# Binding a loop surface on a DUF4429 protein

A surface made mostly of loops poses a mixed chemical problem. Its exposed nonpolar side chains invite burial, while the amides and backbone groups beside them need hydrogen-bond partners if water is displaced. The DUF4429 domain-containing protein of Mycobacteroides abscessus presents such a site, here approached with a 78-residue minibinder.

Target sequence: MTQPVVAKGYNGTIVFDGQTIRIDRAAVAAKLGGLSSVTVPITAVYAVEWAPPSMLTNGHIRLVIPTATGLLPHPLPLPQEPSAVIVTYQHQHRFRDLLSALEFSRQHPSSW

Starting binder: MPRRRRKRLRIIAVPNPEDPNKYDIFFIDDDGNEGTLVGIDPRDEADLRRMLREFARMAREEYRARGYEVDPIEIIIR

Folding the sequences together gives this model.
Amino acid sequence: MTQPVVAKGYNGTIVFDGQTIRIDRAAVAAKLGGLSSVTVPITAVYAVEWAPPSMLTNGHIRLVIPTATGLLPHPLPLPQEPSAVIVTYQHQHRFRDLLSALEFSRQHPSSW
Amino acid sequence: MPRRRRKRLRIIAVPNPEDPNKYDIFFIDDDGNEGTLVGIDPRDEADLRRMLREFARMAREEYRARGYEVDPIEIIIR
Repeated sequence: MTQPVVAKGYNGTIVFDGQTIRIDRAAVAAKLGGLSSVTVPITAVYAVEWAPPSMLTNGHIRLVIPTATGLLPHPLPLPQEPSAVIVTYQHQHRFRDLLSALEFSRQHPSSW
Repeated sequence: MPRRRRKRLRIIAVPNPEDPNKYDIFFIDDDGNEGTLVGIDPRDEADLRRMLREFARMAREEYRARGYEVDPIEIIIR
């Protein structure tokens, strides 16, 4: 088993083992937003949205996960968005490997 | 005076919840944009204020590069 990719953001930590994505919500900022930890398979992710941060403007990573009927959910404000993690300027480098791993896994489904 | 592209920025230093000797710095403008620097470690209050003045200078320069003029920046230490 290869070691999972871990990226700690401002209001959550994303852990990806190649098949499953966990968003861990232990941070104070996550609790203020009413967020709980979630786990989703990579196969459920329609798209990964990345907004790079700057010093003046936080960024984010958001998992676009269709509903059971195939509809794309309407985004919530980032502090309350269950499928997103806020990324600060200082921490953006932590997400480099995660973004690469997610893109690779979406292009090369593990069942092949 | 031409109407446009002015920003009002607040820079707020808050003790870090995991280490009260460190500060998290929030940059909040009047359009709802928010930036954060985590775990800034000043030697004392004078050093913190020096750092915040430098952050304000940098923020003004960045806004100007984006085409905005910035009102005097409000600095708040909690």

All structures are computed, and every verdict on whether binding strengthens, weakens or holds steady comes from calculation rather than measurement. Each candidate carries one substitution in the binder and is compared with the baseline, the best design up to that point.

## Around the target's Met55 and Leu56

A59R, in the binder's first helix, gives a far poorer predicted binder. The original alanine only grazes the target's Met55 and Leu56, and with arginine the complex cannot be modelled reliably. A long, charged side chain probably fits badly beside these nonpolar groups.

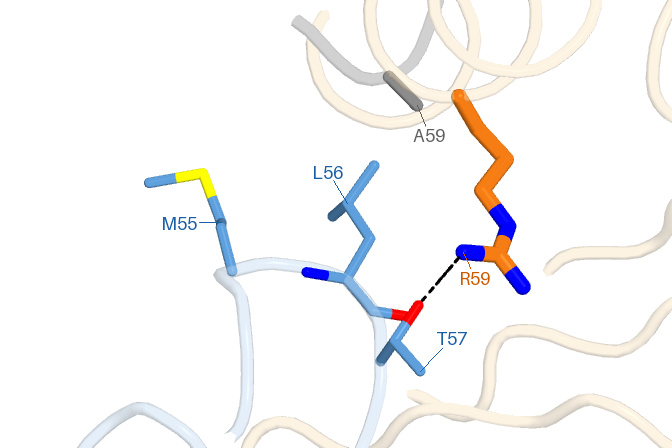
A59R is shown with the target's Met55, Leu56 and Thr57; in close-ups the old side chain is gray, the new one orange and the target's residues blue. Each close-up shows one of several predicted models, with close polar atoms joined by dashes; the discussion ignores those that don't recur across predictions.

A59M is also expected to reduce affinity sharply. Methionine is chemically suited to the target's Met55 and Leu56, yet the binding mode again becomes uncertain. Since charged and nonpolar replacements fare alike, lack of room is the likelier explanation.

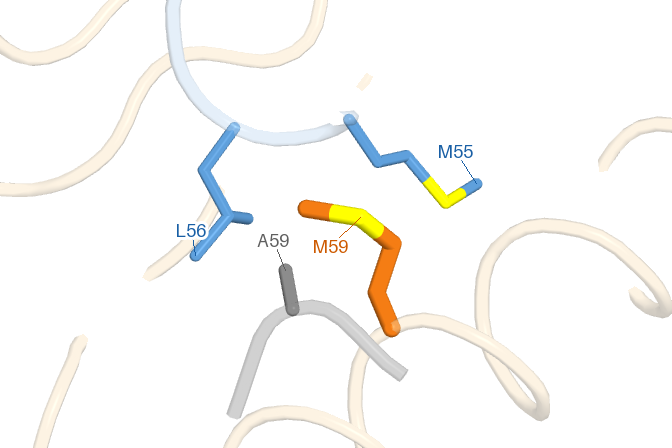
A59M is shown with the target's Met55 and Leu56.

On the binder's second strand, F27I yields a much poorer predicted binder. Phe27 rests against the target's Met55 and Leu56, whereas isoleucine leaves no dependable placement on the target. Nonpolar character alone appears insufficient, perhaps because a branched chain cannot replace a flat ring.

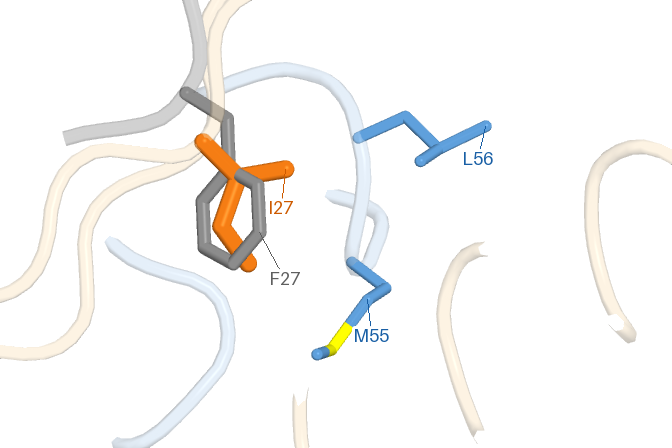
F27I is shown with the target's Met55 and Leu56.

With F27W, a large loss of affinity is expected. Tryptophan remains aromatic, but the arrangement that sets Phe27 against the target's Met55 and Leu56 is no longer predicted with confidence. The larger ring system may exceed the space available.

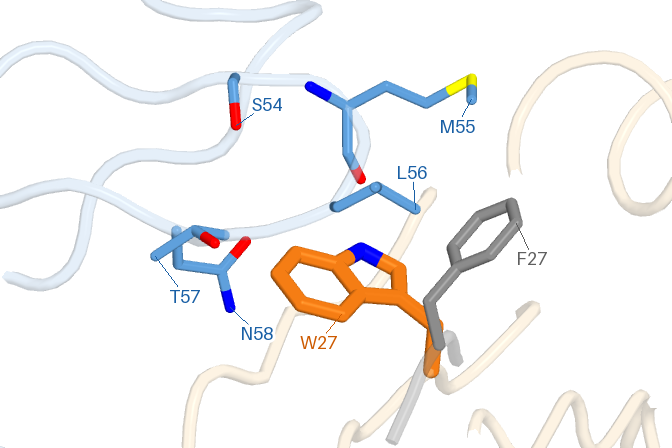
F27W, laid onto the earlier design's pose, is shown with the target's Ser54 through Asn58.

## The strand alongside the target's Asn58

T36D, on the binder's third strand, is a far poorer predicted binder. Thr36 hydrogen-bonds to the target's Asn58 through both backbone and side chain, and lies against Thr88. The aspartate variant has no reliable binding mode. It trades a hydroxyl and a methyl for a charge that may be costly to bury.

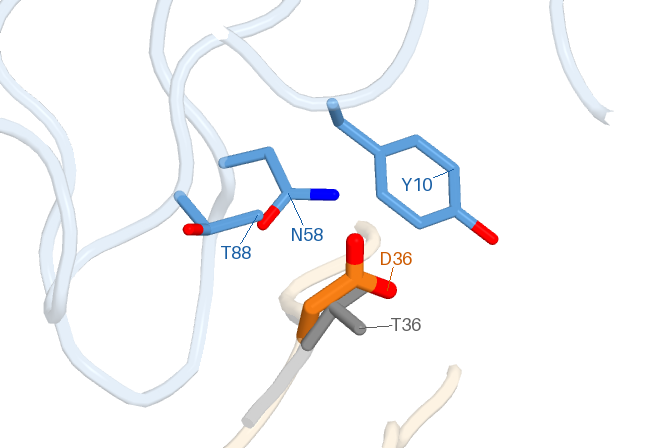
T36D, laid onto the earlier design's pose, is shown with the target's Tyr10, Asn58 and Thr88.

Shortening a nearby acid, E34D, is expected to reduce affinity greatly. Glu34 engages the target's Asn58 through backbone hydrogen bonds, which aspartate could in principle keep, yet the modelled complex becomes doubtful. The contacts do not explain this, although aspartate's lower preference for strands may contribute.

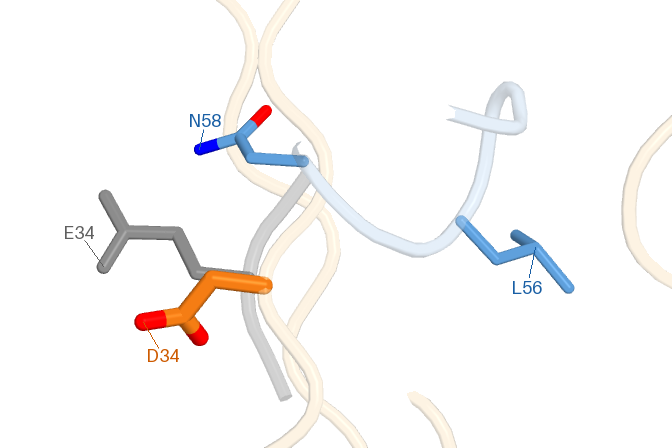
E34D is shown with the target's Leu56 and Asn58.

## Strand positions facing the target's Leu56

F27Q makes a much poorer predicted binder. A polar amide replaces the ring that meets the target's Met55 and Leu56, and no trustworthy complex emerges. Together with isoleucine and tryptophan, this suggests that the position depends on phenylalanine's particular shape as well as its nonpolar surface.

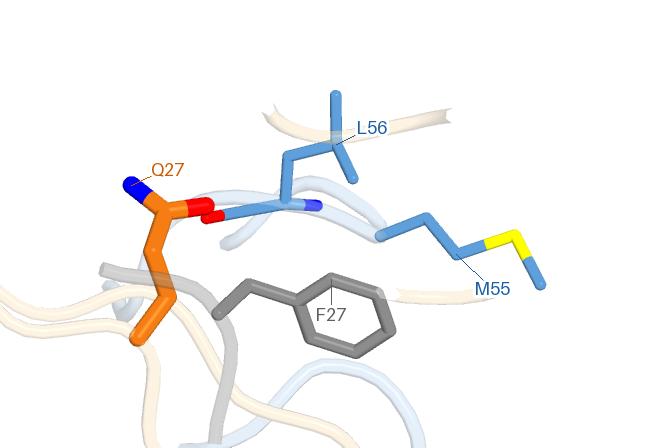
F27Q is shown with the target's Met55 and Leu56.

G35V, on the third strand, is expected to reduce affinity severely. Gly35 forms a backbone-to-backbone hydrogen bond with the target's Leu56, while the valine variant cannot be placed with any certainty. Where the chains run this close, a branched side chain may push them apart.

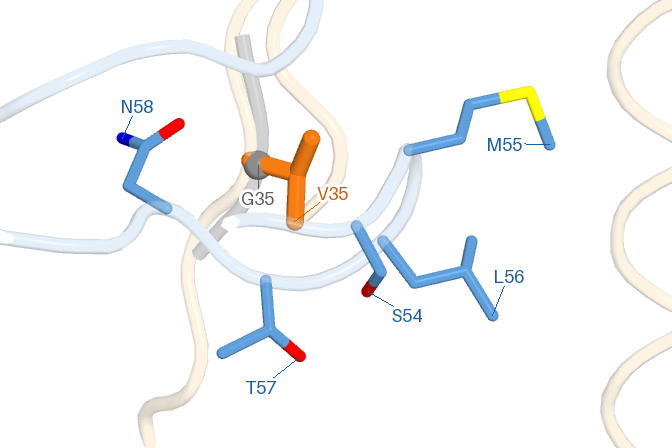
G35V, laid onto the earlier design's pose, is shown with the target's Ser54 through Asn58.

G35A is a better predicted binder and becomes the baseline. Glycine's backbone bond to the target's Leu56 gives way to alanine nestling against Leu56 and Thr57. Nearby, the binder's Glu62 gains contact with Met55, while its Phe27 loses its hold on Leu56. The inference is that this gap accepts a methyl group but not the bulk of valine.

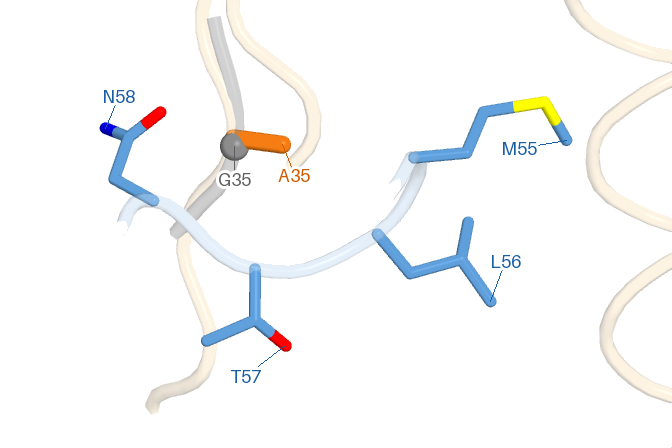
G35A is shown with the target's Met55, Leu56, Thr57 and Asn58.

## Contacts with the target's Val28 and Tyr10

In a binder loop, P17L is expected to reduce affinity. Proline and leucine both lie against the target's Val28, so the contacts offer no clear cause. Proline's restraint on the backbone may help hold the loop in shape.

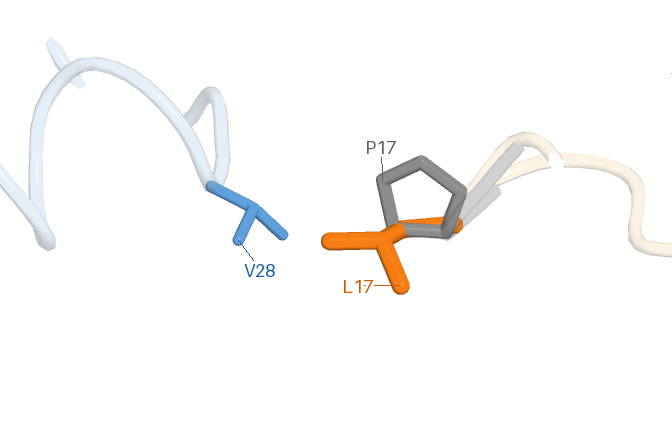
P17L is shown with the target's Val28.

V38S, on the third strand, produces a far poorer predicted binder. Serine preserves the backbone hydrogen bond to the target's Gln90 but loses valine's contact with Tyr10. That separation points to nonpolar cover for the tyrosine ring as the likely contribution of the valine side chain.

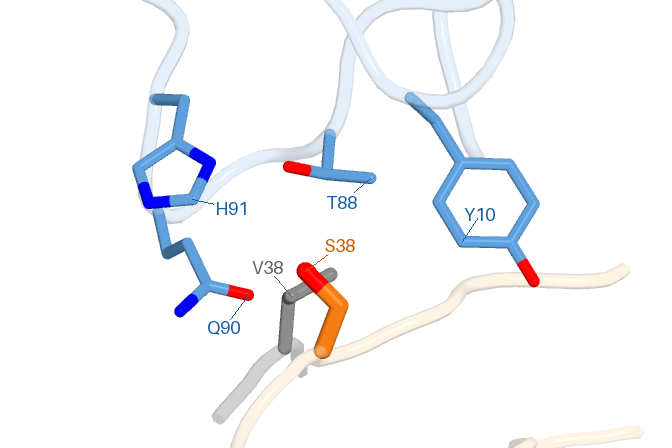
V38S is shown with the target's Tyr10, Thr88, Gln90 and His91.

## Beside the target's Leu56 and at the rim

A steep drop in affinity is expected from F27L. In this baseline Phe27 has no persistent contact with the target, yet leucine still leaves the binding mode unresolved. Direct contacts cannot account for that. The ring may also support the binder's own structure, which would fit all the replacements tried here.

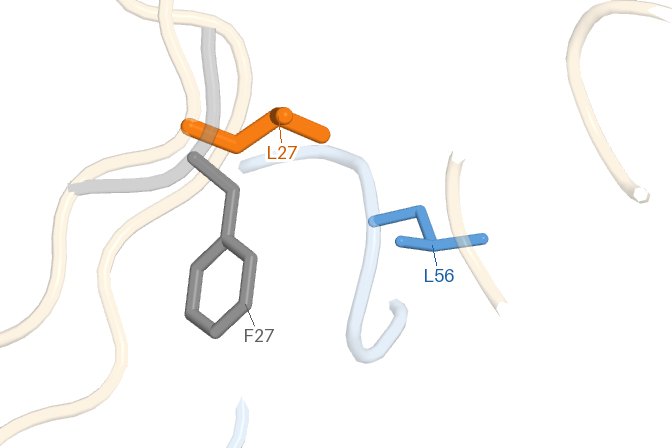
F27L is shown with the target's Leu56.

The loop substitution E18D gives a poorer predicted binder. Glu18 brushes the target's Ala27 and Val28, whereas the shorter aspartate reaches only Val28. Lost reach could be responsible, but such faint contacts make this a weak explanation.

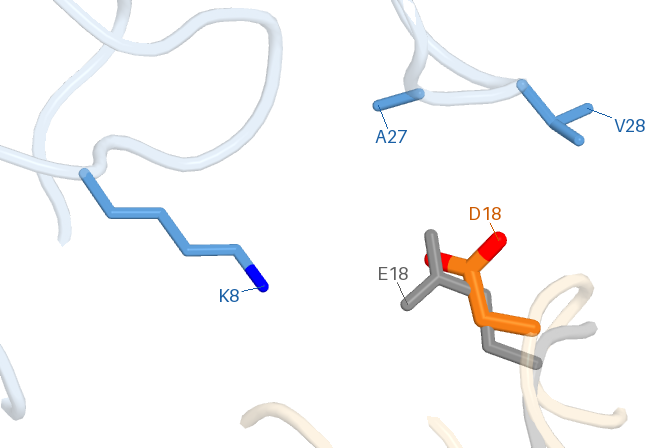
E18D is shown with the target's Lys8, Ala27 and Val28.

## The helix over the target's Leu56

E62D is expected to reduce affinity by a wide margin. Glu62 lies against the target's Met55 and Leu56, presumably using its methylene groups, and the aspartate variant lacks a credible placement. Removing one methylene may draw the charge too near this nonpolar patch, and aspartate also favors helices less.

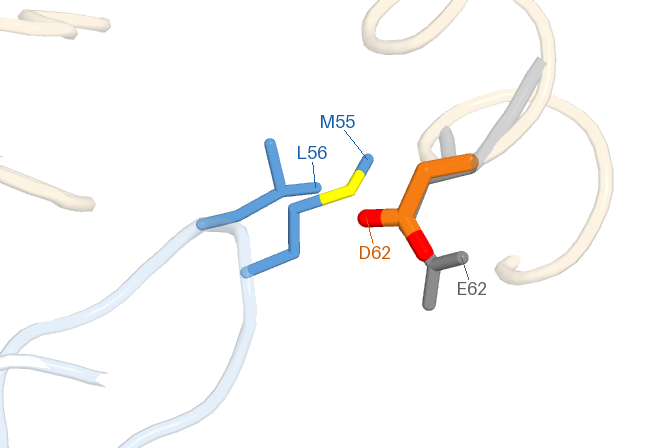
E62D, laid onto the earlier design's pose, is shown with the target's Met55 and Leu56.

Removing the neighboring side chain with Y63G leaves a far poorer predicted binder. Tyrosine covers the target's Leu56, which glycine scarcely reaches. The binder's Arg66 also loses contact with Leu56, and a new contact there from its Tyr68 does not compensate. Lost burial and a more flexible helix are both plausible causes.

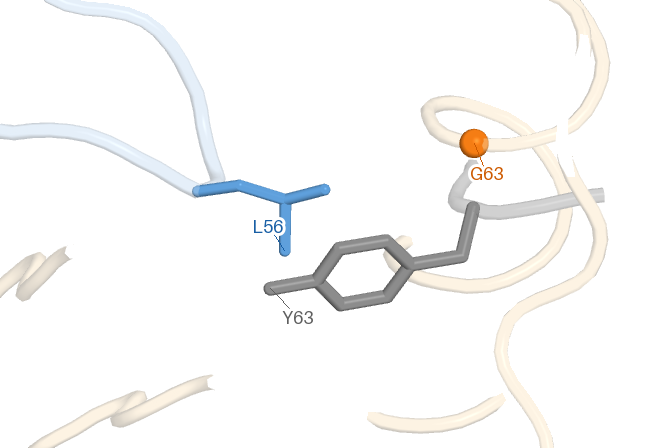
Y63G is shown with the target's Leu56.

## Aromatic rings across the interface

L37F, on the third strand, is a far better predicted binder and becomes the baseline, with Ala35 retained. Leu37 makes only glancing contact with the target's Gln90. Phenylalanine extends to Met55 and Tyr89 as well, though all these touches are light, and the binder's Phe27 regains its contact with Leu56. So large a gain may reflect the ring filling space and settling its neighbors more than gripping the target itself.

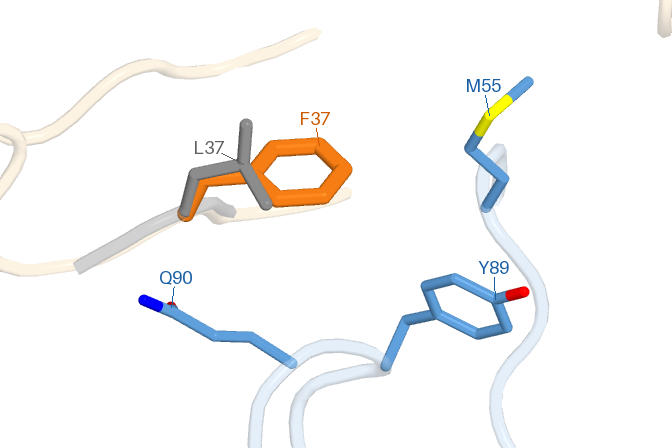
L37F is shown with the target's Met55, Tyr89 and Gln90.

F26H, on the second strand, is expected to leave affinity about the same, and the baseline keeps phenylalanine. Either ring just skims the target's Tyr10. Such a marginal contact apparently tolerates a more polar ring.

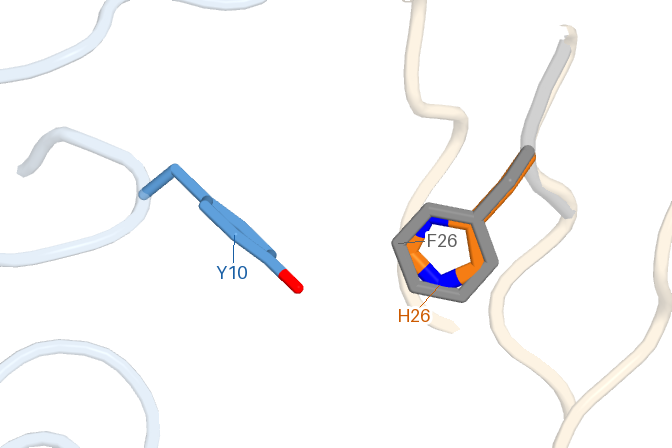
F26H is shown with the target's Tyr10.

Y63F turns out to be a much poorer predicted binder. Phenylalanine still rests on the target's Leu56, and the binder's Phe26 and Phe37 even gain firmer contact with Tyr10 and Tyr89, respectively. The contacts therefore do not explain the loss. Both this variant and the glycine lack the tyrosine hydroxyl, which may have a role within the binder or toward solvent.

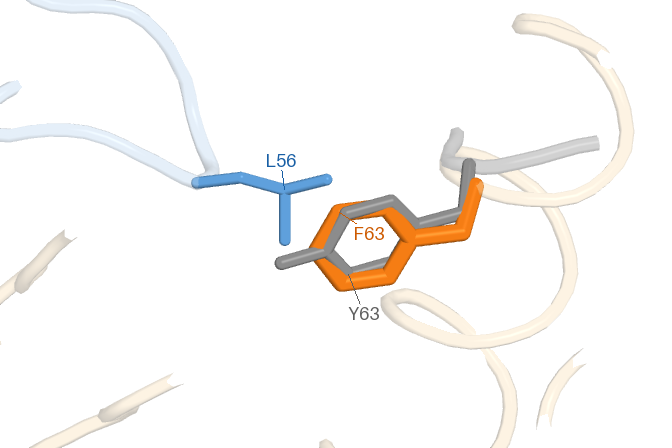
Y63F is shown with the target's Leu56.

## A binder loop outside the contact surface

P42A is expected to reduce affinity. Neither proline nor alanine maintains contact with the target, so any effect is presumably indirect, perhaps through a loosening of the loop.

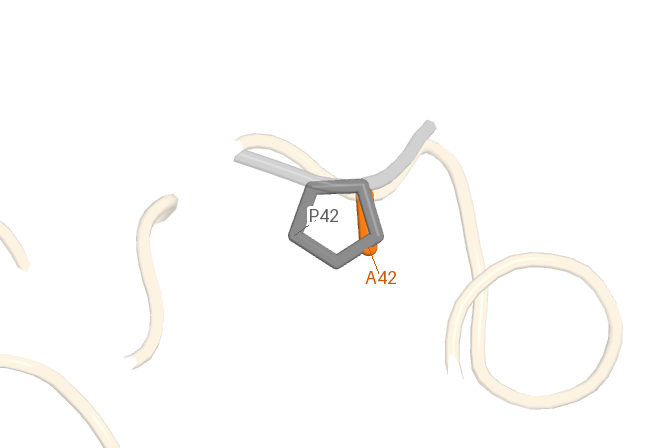
P42A is shown with no target residue close enough to be drawn.

## The assembled interface

The best design overall carries G35A and L37F. It is a far better predicted binder than the starting design, and its interface is modelled with confidence.

Final binder: MPRRRRKRLRIIAVPNPEDPNKYDIFFIDDDGNEATFVGIDPRDEADLRRMLREFARMAREEYRARGYEVDPIEIIIR

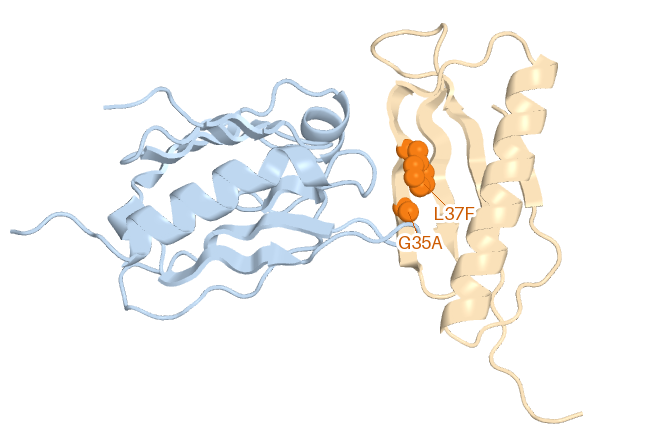
The whole final complex is shown with the target pale blue, the binder pale orange and the side chains that differ from the start as orange spheres.

## What the target asks of a binder

The predictions favor a closely fitted enclosure for the target's Leu56, formed by the binder's Phe27, Ala35, Glu62, Tyr63 and Arg66. The binder's Met58 covers the target's Met55, and its Arg66 also hydrogen-bonds to Ser54. Among the residues tried, position 27 prefers phenylalanine, position 62 the longer acid and position 63 tyrosine with its hydroxyl. Positions 35 and 59 do best with alanine.

Along the third strand, the models favor Glu34 and Thr36 as hydrogen-bond partners for the target's Asn58, with Thr36 also meeting Tyr10. Nonpolar Val38 covers Tyr10 while bonding through the backbone to Gln90, and phenylalanine is strongly preferred to leucine at position 37 despite its light contacts. In the binder's loops, Pro17 against the target's Val28, Glu18 and Pro42 are worth keeping, whereas position 26 accepts histidine.

The predictions weigh against side chains bulkier than alanine at positions 35 and 59, aspartate at 18, 34, 36 or 62, serine at 38 and replacement of either loop proline. Chemical similarity is a poor guarantee at this site, where losing a single methylene or hydroxyl can bring a large drop in predicted affinity.